Student: How does a binder grip a surface where cysteines and nonpolar side chains, which favour burial, lie among polar groups that need hydrogen-bond partners? That is the problem on the L-aspartate semialdehyde sulfurtransferase iron-sulfur subunit from Methanocaldococcus jannaschii.

The target sequence is: MRKRVYYWTDSEHINKPVISDTILNTGVKINILKAKVEPQEAFLILELFGSKETIEKALNYLSKFGEVEEISKVIKRDLEKCVHCGCCITQCPINVIYMDEDYNVVFKEEDCVGCKNCLKACPFKAIEIFE

The starting minibinder, of 77 residues, is: SPLEARIRAEMAMFADENARFLVEEQGERLTEALLEKNIKRNTGYGIKRYGLSEAAARRIAREVAEERYRAWREAHQ

Backbone model:
Amino acid sequence: MRKRVYYWTDSEHINKPVISDTILNTGVKINILKAKVEPQEAFLILELFGSKETIEKALNYLSKFGEVEEISKVIKRDLEKCVHCGCCITQCPINVIYMDEDYNVVFKEEDCVGCKNCLKACPFKAIEIFE
Amino acid sequence: SPLEARIRAEMAMFADENARFLVEEQGERLTEALLEKNIKRNTGYGIKRYGLSEAAARRIAREVAEERYRAWREAHQ
């Protein structure tokens, strides 16, 4: 099972080894999709792998030292406006947009984290992100 | 031809937006690997939007991408 979350830490916990402790205490596997670390806070996009129970334990552990938000954003593309130019592809930092063998631009919508880079770059304004 | 000129202008607009993002927002160098990715995308555009053969679309896409990437490299040395 896989789950993606936003995770924020503040100055009280930024120097704590929360990620490694979460792994050691729960057995969850964690992939870091994006990290932005400031002197007073860190923002992470995490991908957790494990059983449903393991993931829930990991989320509970993480929440003791920061804020967890499950990612529920929905990306939609107006296929009448989209011309498959691919301008959005390089804008996606986690590679959820690609061009298939027929030159169609394809979105792995379930993997989107809602950063809005592709929306800003679309010359035809074909992309929206909800919630 | 007028049609080819339009196709080139659109591919150039796409290549310029790609280069702007890579250079100005990501601080990336415009490598040969990134050039080839741009060529692939514009080739697909020419085929899908204008019904060009793959060979014709790739030729135009390569010429445009090479021109635009060279201009960006020179401007940002």

Tutor: Binder helix 1 lies against target Cys87, Thr90, Pro123 and Phe124, while helix 2 reaches target Val83, His84, Tyr103 and Asn104. Every structure and binding effect here is computed rather than measured. Each mutant is compared with the parent, the best design so far.

Student: Binder Arg41 contacts target Gly86, Ile89 and Met99, binder Glu54 grazes target Tyr103, and binder Gln26 has no steady partner. Is p.Gln26Arg + p.Arg41Leu + p.Glu54Lys favourable for binding?

Tutor: Yes, slightly favourable in the prediction, and it becomes the parent. Leu41 keeps the arginine's partners, and the pose shifts, adding contacts with target Phe124, Thr90 and Asn117. Leucine may suit its nonpolar neighbours better, but the substitutions cannot be credited separately.

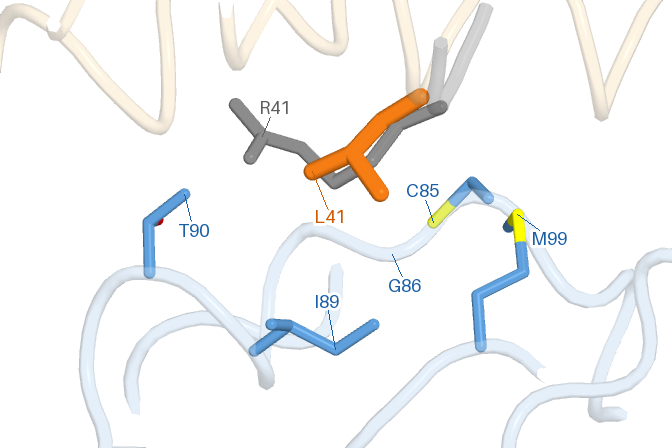
p.Arg41Leu near target Gly86, Ile89 and Met99, with the old side chain gray, the new orange and target residues blue. The close-ups each come from a single predicted structure, whose polar contacts are dashed; the text follows the consensus of the predictions, so the two can differ.

Student: Binder Phe21 rests on target Gln91 and Asn117. Does the p.Phe21Thr mutant lose affinity?

Tutor: No, predicted affinity is preserved, and the parent stays. Threonine keeps only target Gln91, while binder Arg26 gains a hydrogen bond to the backbone of target Thr90, perhaps offsetting the losses.

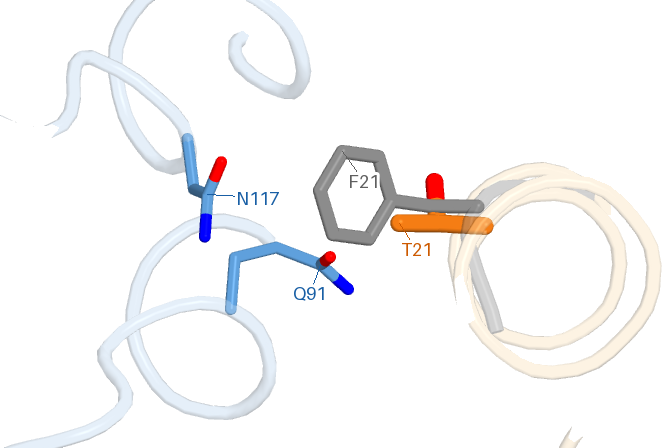
p.Phe21Thr beside target Gln91 and Asn117.

Student: Binder Tyr45 covers target Val83 and Cys85, while binder Ala33 has no lasting contact. Would p.Ala33Glu + p.Tyr45Phe bind less well than the parent?

Tutor: No, it is predicted to bind about as well, and is not kept. Phenylalanine covers the same residues, suggesting that the hydroxyl is dispensable, and Glu33 finds no partner.

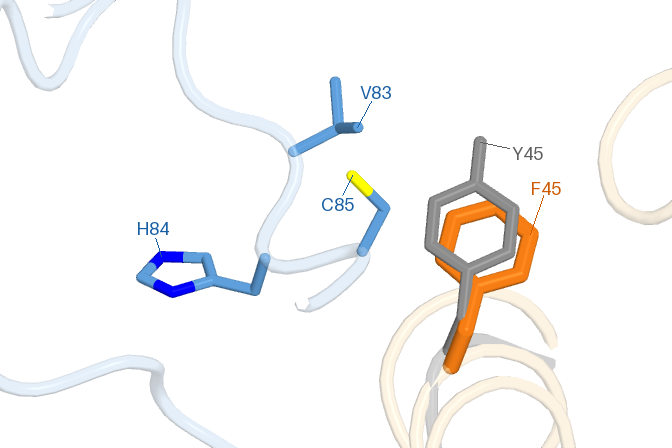
p.Tyr45Phe with target Val83, His84 and Cys85.

Student: Binder Phe14 nestles among target Cys85, Cys87, Pro123 and Phe124. Does p.Phe14Ile make the binder stickier?

Tutor: No, less sticky by prediction, and no reliable pose emerges. A shorter, branched side chain probably cannot span this nonpolar patch as the ring does.

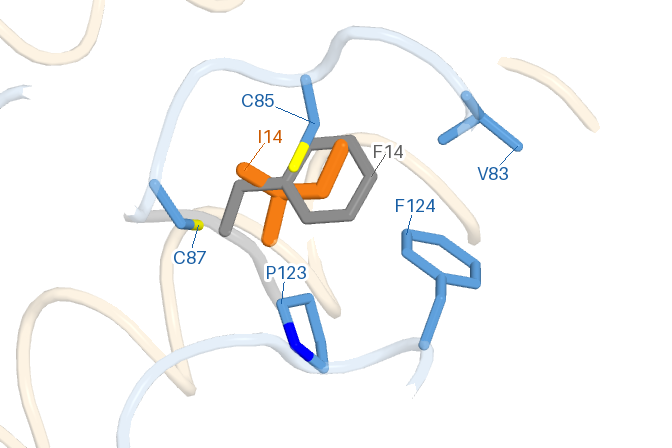
p.Phe14Ile amid target Cys85, Cys87, Pro123 and Phe124.

Student: Binder Gly44 skims target Met99 and Tyr103. Binder Lys48 lies against target His84 and Tyr103 and hydrogen-bonds to target Asn104. Is the effect of p.Gly44His + p.Lys48Tyr positive, negative or null?

Tutor: Strongly negative for computed affinity. The pose is uncertain, but crowding at position 44 or loss of the lysine's hydrogen bond could contribute.

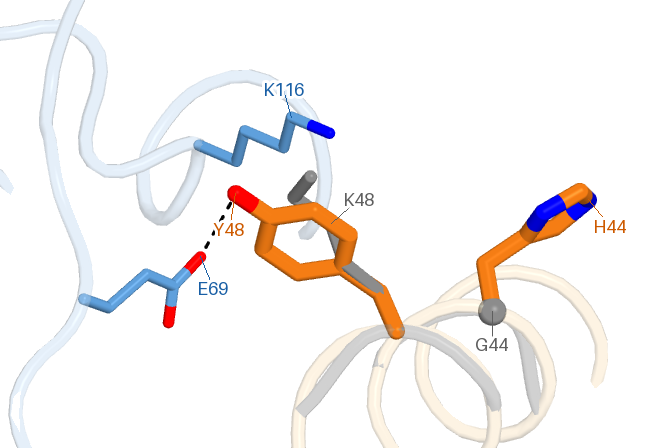
p.Gly44His + p.Lys48Tyr, with the old binder overlaid on the new pose and target Glu69 and Lys116 drawn.

Student: Binder Arg26 and Arg49 only brush target Gln91 and Val83, respectively. Is p.Arg26Leu + p.Arg49Tyr a favourable change?

Tutor: No, it is predicted to be highly unfavourable, with no dependable placement. Such light contacts do not explain so large a loss.

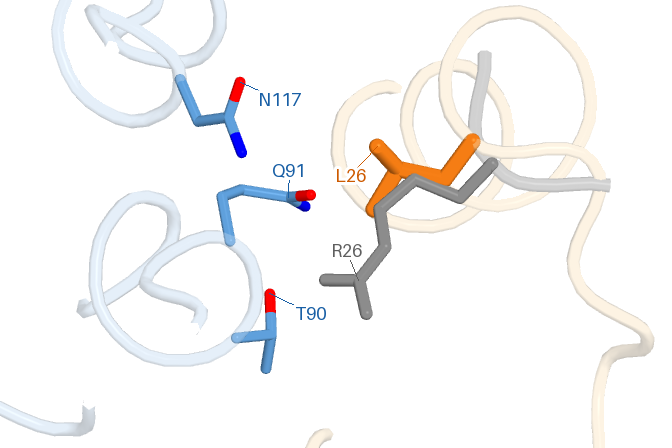
p.Arg26Leu near target Thr90, Gln91 and Asn117.

Student: Binder Asn38 makes no regular contact with the target. Does p.Asn38Gln cost affinity?

Tutor: No, the mutant gains predicted affinity and becomes the parent. Gln38 just reaches target Thr90, which trades binder Lys37 for Leu22 as a packing partner, and binder Glu17 gains a hydrogen bond to target Gln91. The benefit may therefore be indirect.

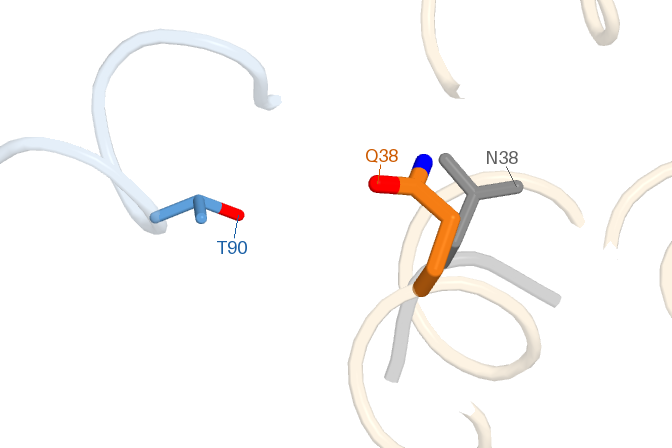
p.Asn38Gln beside target Thr90.

Student: Binder Tyr45 still sits on target Val83 and Cys85. Would p.Tyr45Phe alone bind less well than this parent?

Tutor: No, it is expected to bind slightly better, and is carried forward. The ring keeps its partners. Given the earlier neutral result alongside p.Ala33Glu, this nonpolar spot seems to have at most a mild preference for phenylalanine.

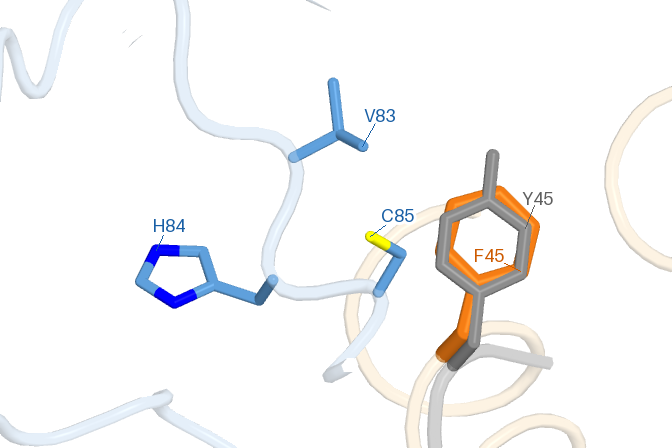
p.Tyr45Phe against target Val83, His84 and Cys85.

Student: In this parent, binder Ala33, Gln38 and Asn42 all lack steady target contacts. Does p.Ala33Glu + p.Gln38Glu + p.Asn42Leu make it stickier?

Tutor: No, about equally sticky as modelled, so the parent stands. Glu38 grazes target Thr90 and the others remain unengaged, which probably explains the indifference.

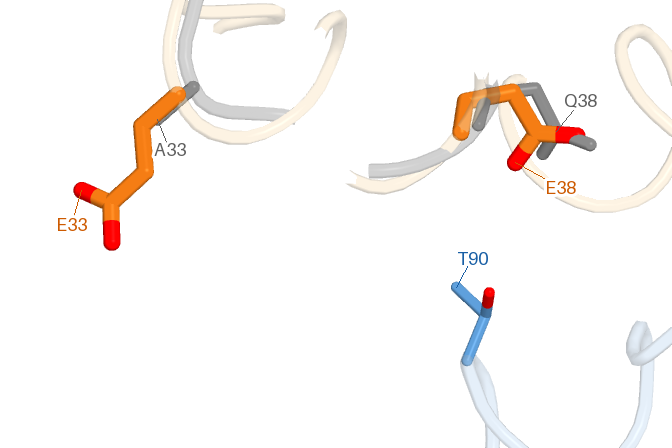
p.Ala33Glu + p.Gln38Glu, with target Thr90 drawn.

Student: Binder Phe21 meets target Gln91, and binder Ile47 leans on target Tyr103. Which way does p.Phe21Thr + p.Ile47Glu move affinity, if at all?

Tutor: The predicted effect is strongly negative, leaving no trustworthy pose. Since an earlier parent tolerates Thr21, suspicion falls on Glu47, which puts a charge where a hydrophobic side chain meets an aromatic ring.

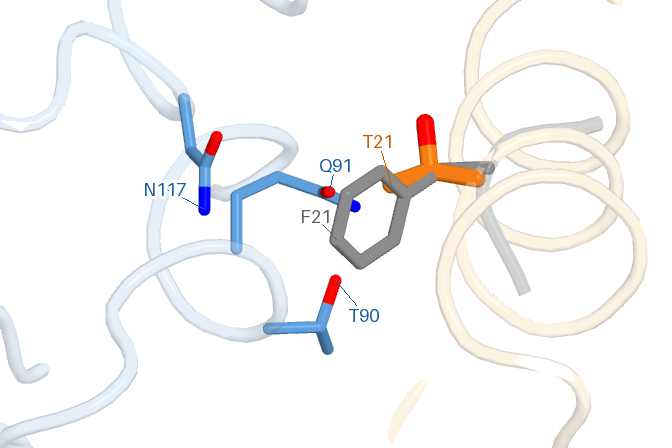
p.Phe21Thr near target Thr90, Gln91 and Asn117.

Student: Binder Arg49 now rests against target Val83. Is p.Arg49Trp favourable?

Tutor: No, unfavourable for predicted binding. Tryptophan still touches that valine, so its bulk buys no new partner, though the contacts leave the loss unexplained.

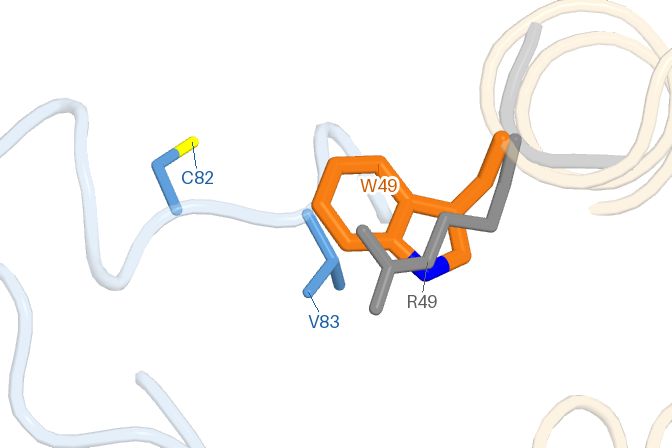
p.Arg49Trp beside target Cys82 and Val83.

Student: With binder Phe14 on target Cys85, Cys87, Pro123 and Phe124, and binder Arg49 on target Val83, does p.Phe14Leu + p.Arg49Phe lose affinity?

Tutor: Yes, computed affinity falls sharply, and the binder cannot be placed with confidence. Either substitution could be responsible, as both removing the ring at 14 and adding one at 49 fare poorly in single mutants.

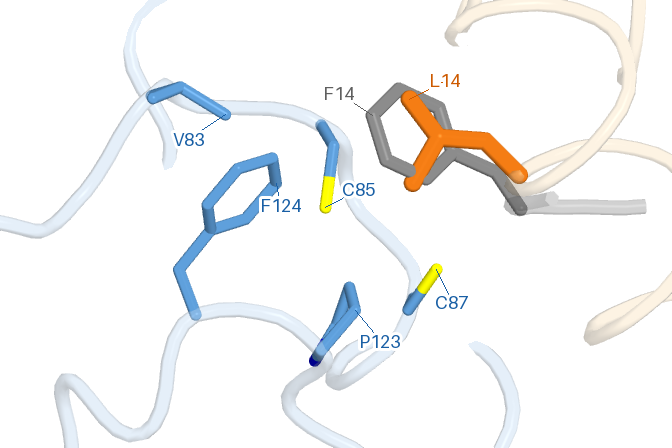
p.Phe14Leu among target Cys85, Cys87, Pro123 and Phe124.

Student: Binder Lys48 still engages target His84, Tyr103 and Asn104. Would p.Lys48Ser bind less well?

Tutor: Yes, far less well in the prediction, with no settled pose. Serine is probably too short to supply lysine's packing and hydrogen bond, and, like the earlier tyrosine, it lacks the charge.

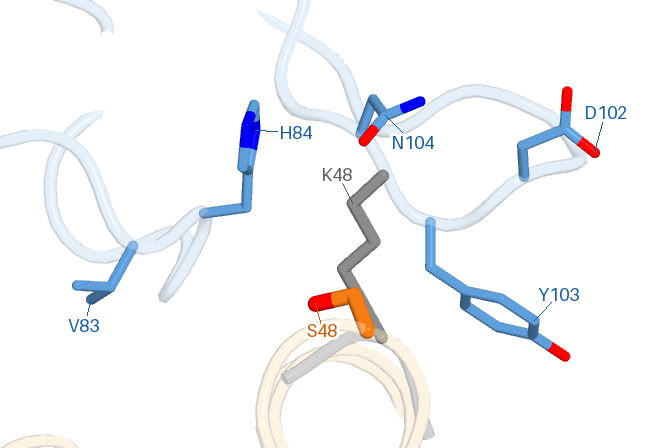
p.Lys48Ser near target His84, Asp102, Tyr103 and Asn104.

Student: Binder Phe14 occupies its usual patch, and Ala15 has no steady partner. Binder Asn18 touches target Cys87 and hydrogen-bonds to target Thr90 and Gln91. Does p.Phe14Ile + p.Ala15Val + p.Asn18Asp make the binder stickier?

Tutor: No, it is modelled as much less sticky. Asp18 retains the hydrogen bonds, but Ile14 loses target Cys87 and Pro123. That fits isoleucine's earlier result, although the other substitutions may add to the cost.

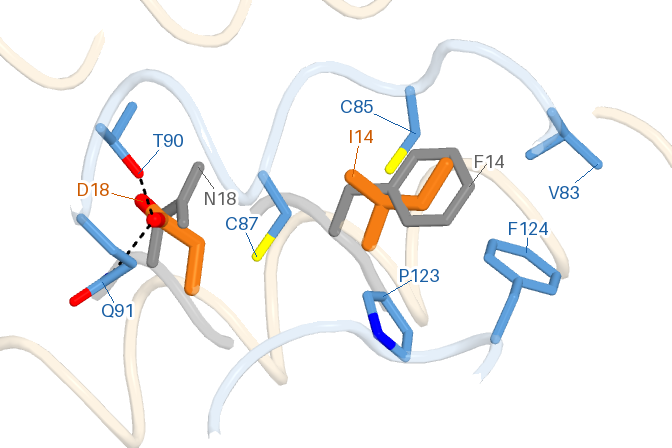
p.Phe14Ile + p.Asn18Asp with target Cys85, Cys87, Thr90, Gln91, Pro123 and Phe124.

Student: Binder Ala15 remains unengaged, and Arg49 contacts target Val83. Is the effect of p.Ala15Thr + p.Arg49Gln positive, negative or null?

Tutor: Slightly positive for predicted affinity, making this the parent. Gln49 keeps target Val83 and Thr15 finds no partner, so the contacts do not reveal which substitution helps.

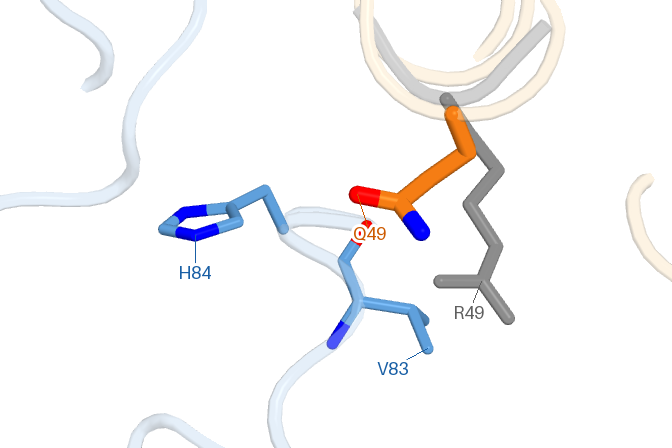
p.Arg49Gln beside target Val83 and His84.

Student: Binder Phe45 covers target Val83 and Cys85, while binder Gly46 and Ile60 make no consistent contact. Is p.Phe45Tyr + p.Gly46Ala + p.Ile60Leu favourable?

Tutor: No, the prediction is unfavourable. Tyr45 keeps the same partners, but binder Glu17 loses its hydrogen bond to target Gln91. The hydroxyl matters little in earlier mutants, so the other substitutions may disturb the binder's own shape.

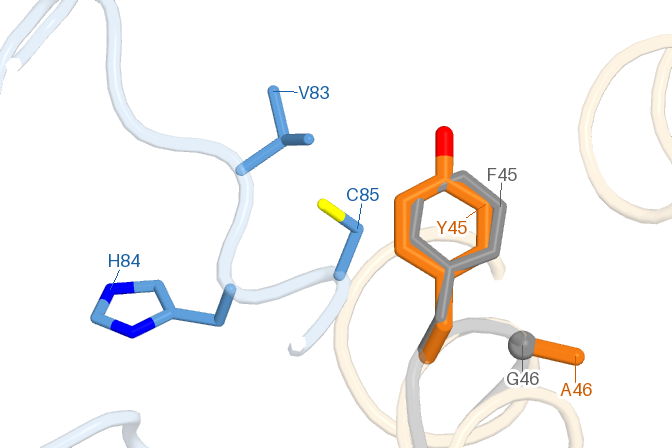
p.Phe45Tyr + p.Gly46Ala near target Val83, His84 and Cys85.

Student: Which design comes out best overall?

Tutor: The one carrying p.Ala15Thr + p.Gln26Arg + p.Asn38Gln + p.Arg41Leu + p.Tyr45Phe + p.Arg49Gln + p.Glu54Lys. It is predicted to bind far better than the starting design, with moderate confidence in its interface.

Its sequence is: SPLEARIRAEMAMFTDENARFLVEERGERLTEALLEKQIKLNTGFGIKQYGLSKAAARRIAREVAEERYRAWREAHQ

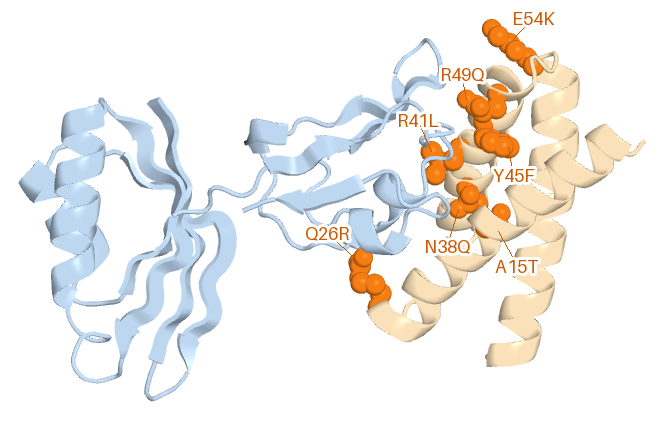
The final complex, with the target pale blue, the binder pale orange and side chains that differ from the start as orange spheres.

Student: What does this target want from a binder?

Tutor: The predictions most clearly favour keeping binder Phe14, an aromatic ring across target Cys85, Cys87, Pro123 and Phe124, and binder Lys48, a long hydrogen-bond donor reaching target Asn104. They also favour nonpolar side chains on helix 2: mildly, Phe45 on target Val83 and Cys85, and, judging only from combined substitutions, Leu41 on target Gly86 and Ile47 on target Tyr103. In the best model, polar binder residues Glu17 and Asn18 supply the hydrogen bonds around target Thr90 and Gln91.

Binder position 21 tolerates threonine, and 49 does better with flexible glutamine or arginine. The predictions argue against an aromatic at 49, a smaller aliphatic at 14, a short side chain at 48 and, less certainly, a negative charge at 47.